Editing a minibinder against a Maribacter DUF4369 protein

The target is a DUF4369 domain-containing protein from Maribacter.

Target sequence: MVKKIILSVLIISFFSCKKDHKRIRILSFKQEERLLVEPYGLMPYSMFNLRIKGYVNDTIYLRTEGVYNLEFKLHGKIDTLWNSDYYGEGPIECIFLPYKATEGQLDIEMKL

Starting binder sequence: QRYRYEFDFENANPEAQQVFQQAARQFQRSRRLRRDTYYVRRRGRLYRVRAERDGDGYVFRLEDDPDQKLYIRILPQ

This is the structural model for those sequences.
Amino acid sequence: MVKKIILSVLIISFFSCKKDHKRIRILSFKQEERLLVEPYGLMPYSMFNLRIKGYVNDTIYLRTEGVYNLEFKLHGKIDTLWNSDYYGEGPIECIFLPYKATEGQLDIEMKL
Amino acid sequence: QRYRYEFDFENANPEAQQVFQQAARQFQRSRRLRRDTYYVRRRGRLYRVRAERDGDGYVFRLEDDPDQKLYIRILPQ
């Protein structure tokens, strides 16, 4: 019973697969991090959302590739929400680059 | 021709970051009709964002707080 319930939850979660909605918390500033969102083929998308919030002790970069090619140079206290029209054209990848920052806490969320 | 938009928010506090994001969205959407002023309504306040050429890019400033800036570069990919 519990095993079947767990499997059902996993199937529902996998079937709803959050490939179009990703979140990451950056606590280590020693390496790049990548976050990829992809559309489901039957979903009526209208907007790409990128939320960046937190604090970093120096300058960082955050880049997007794919449908959108954007670069954000950010420093210190960050609370930015980027919105762009989106109609299911393809994937969008966000690349976090710690650059000069060595410490901080940064939440990054991408949603189609 | 594909383009990379670079946004430098280093000289913007969190409130200005939100205002500039909305102005930059308008700027990006009006590619063929760029303006020198963008209006942003946020939390019951109307912001006027001045846009000026800055070399090969643009600088946005809050009209009422010009120390708040966004630098924009548009690069071919």

All structures and outcomes here are computed from models of the binding interface, not measured.

Step 1 makes the edits F7T/F9K, and predicted binding is far weaker. In the starting design, which is the first baseline, binder Phe7 and Phe9 pair with a target strand through backbone hydrogen bonds. Phe7 rests against target Phe72 and Trp82, and Phe9 against target Phe72 and Leu74. The variant cannot be placed reliably on the target. A small polar residue and a charged one probably suit this hydrophobic patch poorly, though their effects cannot be separated. Both edits are dropped.

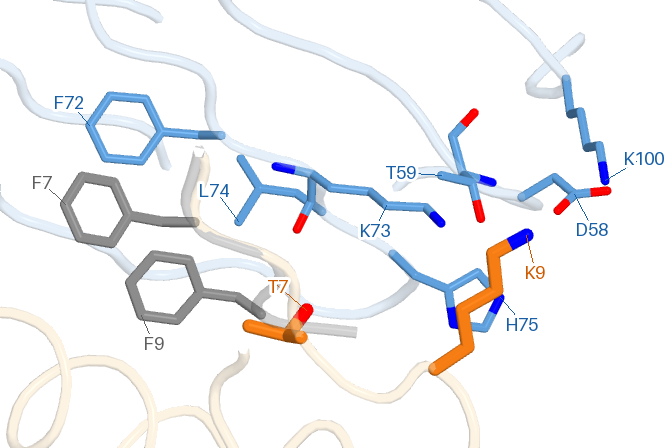
F7T/F9K laid onto the earlier design's pose near target Phe72, Lys73 and Leu74, with old side chains gray, new ones orange and target residues blue. Dashes in these pictures mark polar contacts in a single prediction; the text counts only contacts that most of the models share.

Step 2 tries Y3Q in the binder's first strand, and by the model the design is much less likely to bind. Binder Tyr3 only grazes target Asn69, yet with glutamine no dependable bound arrangement emerges. The contacts do not explain this, although the ring may support the binder's own fold. Tyr3 stays.

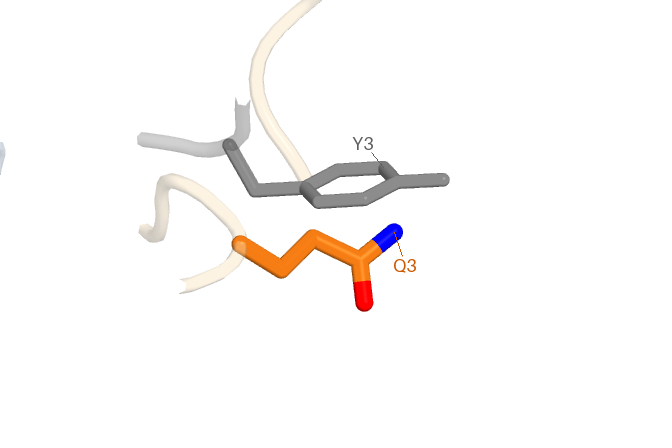
Y3Q, with no target residue near enough to be drawn.

Step 3 combines Y3Q/E10I, and predicted affinity decreases sharply, again without a trustworthy pose. In the baseline, binder loop residue Glu10 hydrogen-bonds to target Thr59, forms a salt bridge with target Lys73 and touches target His75. An isoleucine side chain can make neither polar interaction. However, Y3Q alone already causes a large drop, so the cost of E10I is unknown. Neither edit is kept.

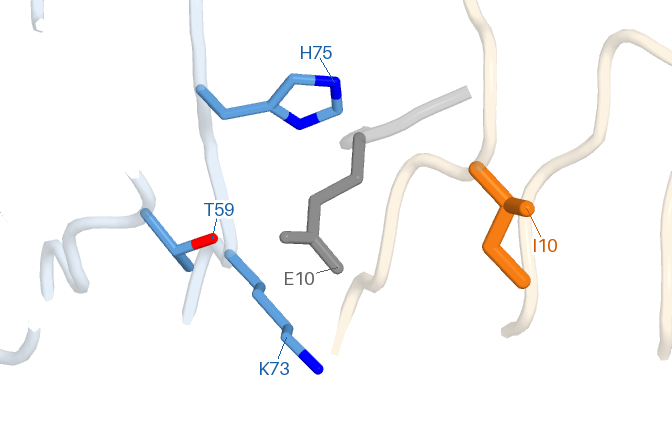
E10I beside target Thr59, Lys73 and His75.

Step 4 places Q28I in the binder's first helix, which is computed to be highly unfavorable. Binder Gln28 lies against target Trp82, while the isoleucine variant's placement is too uncertain to yield contacts. Isoleucine branches close to the backbone and may fit this helical site poorly. The baseline is unchanged.

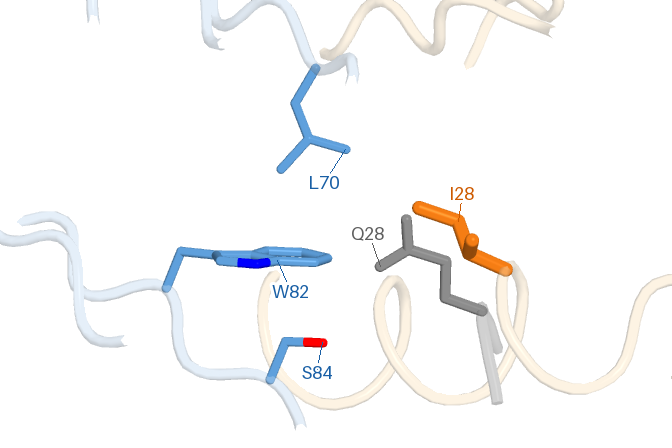
Q28I near target Leu70, Trp82 and Ser84.

Step 5 introduces R25Q on the same helix, and predicted binding is stronger. Binder Arg25 touches target Asn83 and forms a salt bridge with target Asp85. Gln25 gives up that bridge but sits against target Trp82 and Asn83, hydrogen-bonding to both the backbone and side chain of the latter. An amide can donate and accept hydrogen bonds, which seems to suit this strand. This design becomes the baseline.

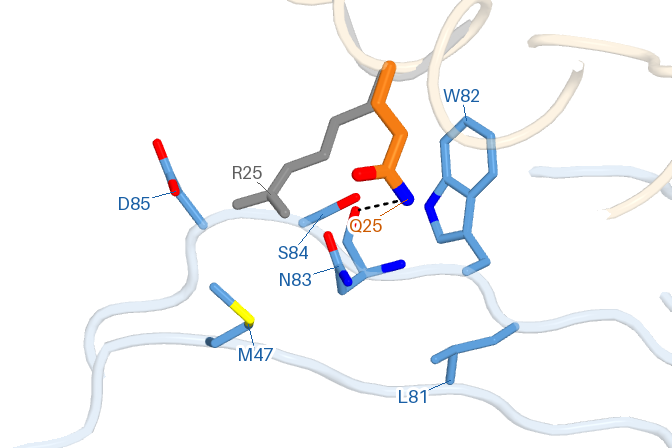
R25Q with target Trp82, Asn83 and Asp85 among the surrounding residues.

Step 6 tests Y5F, and the modelled interaction gets weaker. Binder Phe5 keeps the strand's backbone hydrogen bonds to target Asn69 and Glu71, and even adds contact with target Leu70. The contacts therefore do not reveal why losing the tyrosine hydroxyl matters. Tyr5 is retained.

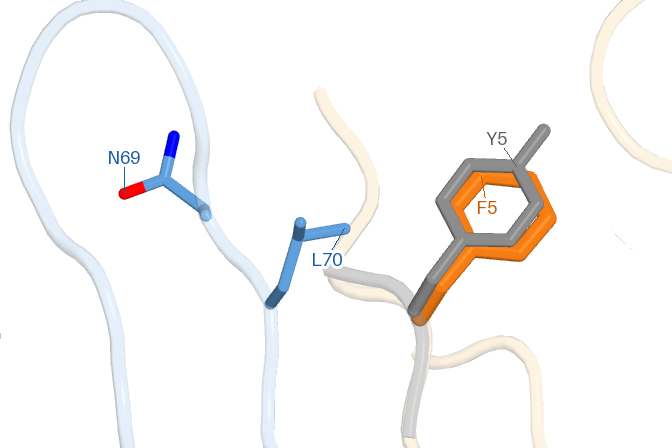
Y5F next to target Asn69 and Leu70.

Step 7 applies Q17K/R29N to the first helix, and the design is far less likely to bind, by the model. In the baseline, binder Gln17 hydrogen-bonds to target Thr80 and the backbone of target Lys77 and Asp79, while binder Arg29 forms a salt bridge with target Asp85. The variant has no reliable placement. Lysine cannot accept hydrogen bonds as glutamine does, and asparagine lacks arginine's charge and reach, so either edit could be responsible. Both are discarded.

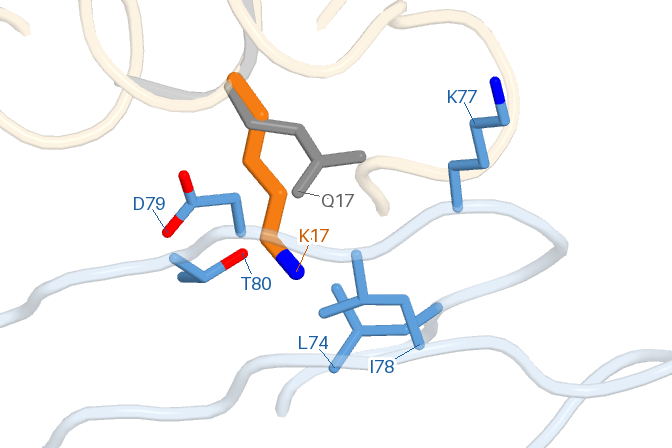
Q17K laid onto the earlier design's pose near target Lys77, Asp79 and Thr80.

Step 8 makes D8N in the first strand, and predicted affinity decreases. Binder Asp8 and Asn8 both lie against target Lys73. Since their shapes are similar, a plausible cause is the loss of a negative charge near that lysine, even without a direct salt bridge. Asp8 stays.

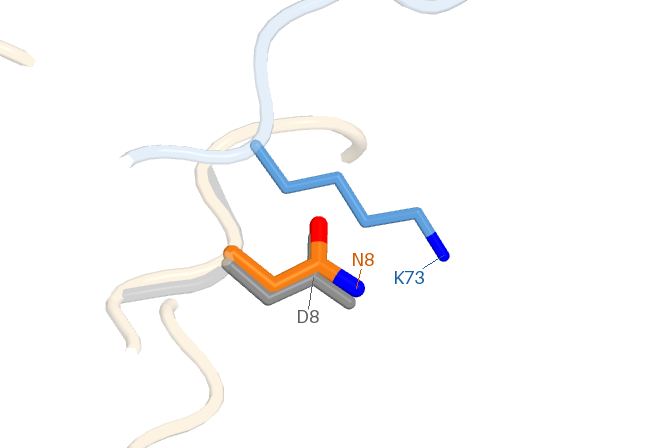
D8N beside target Lys73.

Step 9 tries Q25S, which is computed to be unfavorable. Binder Ser25 still hydrogen-bonds to the backbone of target Asn83, but loses the bond to its side chain and the packing against target Trp82 and Asn83. Binder Ala24 also loses touch with that tryptophan. Serine appears too short to cover this surface, and Gln25 remains.

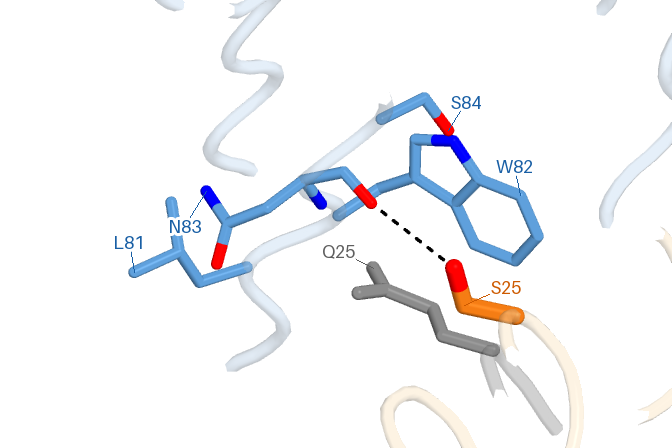
Q25S near target Leu81, Trp82, Asn83 and Ser84.

Step 10 pairs E6I/N11G, and the modelled interaction gets stronger. Binder Glu6 puts a negative charge close to target Glu71, whereas Ile6 keeps the contact without the repulsion. Binder position 11, in a loop, has no lasting target contact before or after, though glycine may let the loop adjust.

Elsewhere, binder Phe9 and Ala12 gain backbone hydrogen bonds to target His75, and binder Gln25 bonds to the backbone of target Leu81. Meanwhile, binder Phe9 leaves target Phe72, and binder Gln17 loses its bonds to target Asp79 and Thr80. Charge relief is a reasonable explanation, but neither edit is tested alone. Both enter the baseline.

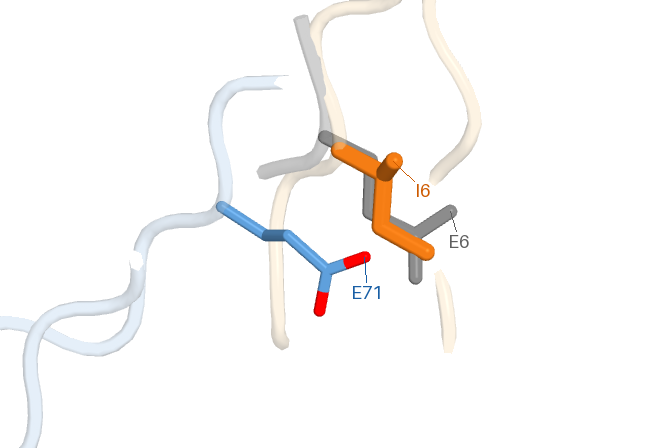
E6I beside target Glu71.

Step 11 introduces Q28H, and predicted affinity increases greatly. Where binder Gln28 touches only target Trp82, His28 nestles against target Tyr68, Leu70 and Trp82. The bond from binder Gln25 to the backbone of target Leu81 is lost. A flat ring probably matches this largely aromatic patch, and the earlier isoleucine result suggests that hydrophobicity alone is not enough. His28 is carried forward.

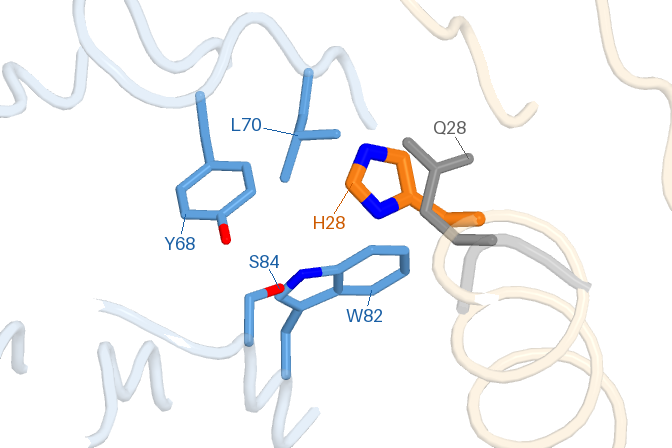
Q28H among target Tyr68, Leu70, Trp82 and Ser84.

Step 12 makes Q21S in the first helix, and the design is more likely to bind, by the model. Binder Ser21 preserves glutamine's hydrogen bond to the backbone of target Leu81 but gives up contact with target Thr80. Binder Phe9 now reaches target Thr80 and Phe72, so the smaller residue may be making room for the ring. The gain comes even though binder Phe9, Glu10 and Ala12 lose backbone hydrogen bonds to target His75, and binder Arg4 approaches the similarly charged target Arg63. Ser21 joins the baseline.

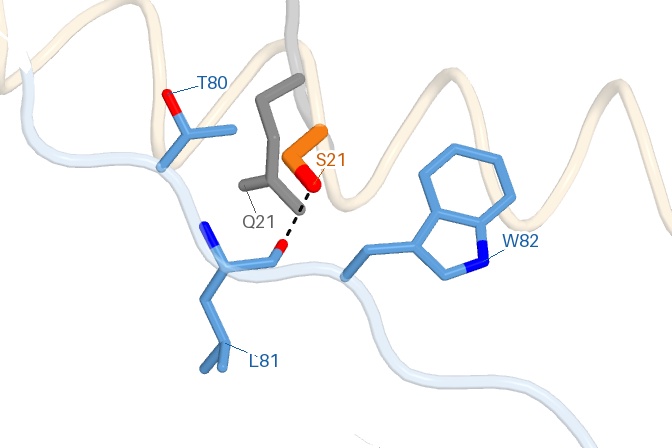
Q21S near target Thr80, Leu81 and Trp82.

Step 13 tests F7L, and predicted binding is about the same. Binder Leu7 maintains the backbone pairing with target Glu71 and Lys73 and the packing against target Phe72 and Trp82. A sizeable hydrophobic side chain seems sufficient here, with or without a ring. The baseline keeps Phe7.

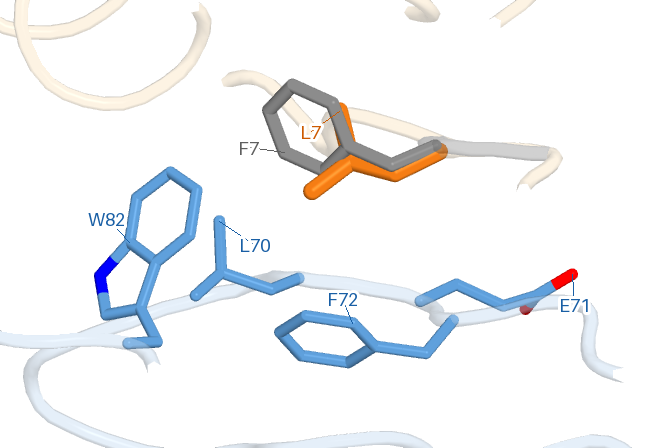
F7L near target Leu70, Glu71, Phe72 and Trp82.

Step 14 tries A24L in the first helix, which is computed to be roughly neutral. Either residue touches target Trp82. Nearby contacts shift: for example, binder Arg29 gains a salt bridge with target Asp85, while binder Gln25 loses its contacts with target Leu81 and Trp82. The gains and losses may cancel, and Ala24 stays.

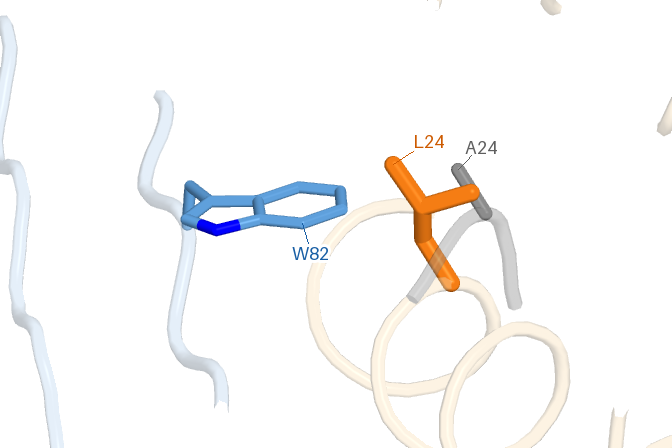
A24L beside target Trp82.

Step 15 places Q77D at the binder's C-terminus, and predicted affinity is essentially unchanged. Binder Gln77 rests against target Asn69, whereas Asp77 hydrogen-bonds to it. Such a bond at a chain end may add little because water competes for the same groups. Gln77 is retained.

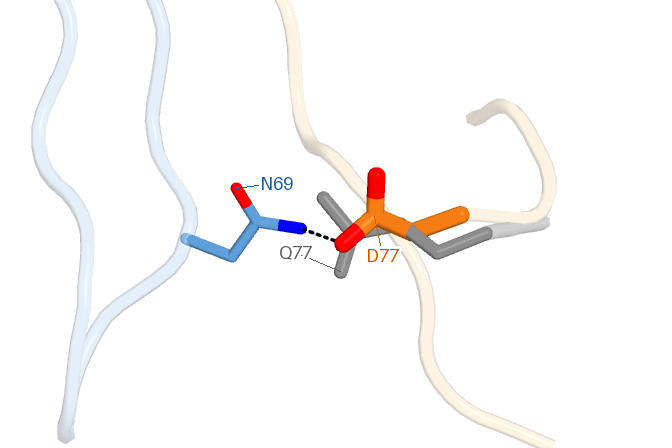
Q77D next to target Asn69.

Step 16 makes I6T, and the modelled interaction holds about steady. Binder Thr6 still lies against target Glu71 and adds a hydrogen bond to it. The similar results for threonine and isoleucine fit the idea that avoiding a negative charge matters more here than hydrophobicity. Ile6 remains.

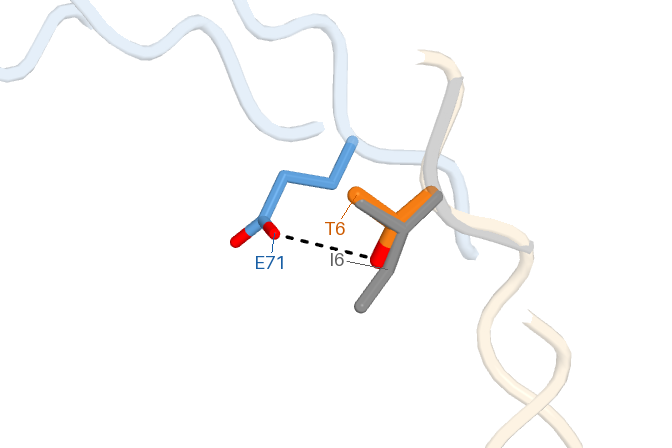
I6T beside target Glu71.

The best design overall is the baseline from step 12, carrying E6I/N11G/Q21S/R25Q/Q28H. Its predicted binding is far stronger than that of the starting design, and its interface is modelled with confidence.

Final binder sequence: QRYRYIFDFEGANPEAQQVFSQAAQQFHRSRRLRRDTYYVRRRGRLYRVRAERDGDGYVFRLEDDPDQKLYIRILPQ

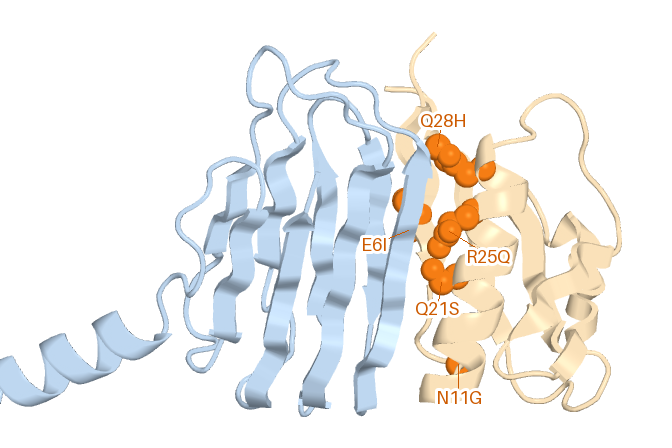
The whole final complex, with the target pale blue, the binder pale orange and side chains that differ from the start as orange spheres.

Against this target, the predictions favor a binder whose positions 5, 7 and 9 pair through the backbone with target Asn69, Glu71 and Lys73. Large hydrophobic side chains at binder positions 7 and 9 cover target Phe72, Leu74 and Trp82, with leucine serving about as well as phenylalanine at 7. The favored design has an uncharged residue at 6, opposite target Glu71, and acidic residues at 8 and 10, near target Lys73, although only position 8 has its charge tested alone.

On the binder's helix, the predictions favor a small hydrogen-bonding residue at 21 for the backbone of target Leu81, glutamine at 25 against target Trp82 and Asn83, and especially histidine at 28 against target Tyr68, Leu70 and Trp82. They argue against isoleucine at binder position 28, serine at 25, glutamine in place of Tyr3 and phenylalanine in place of Tyr5. They also disfavor the paired edits F7T/F9K and Q17K/R29N, which replace the binder's hydrophobic anchors and some of its polar helix contacts, respectively.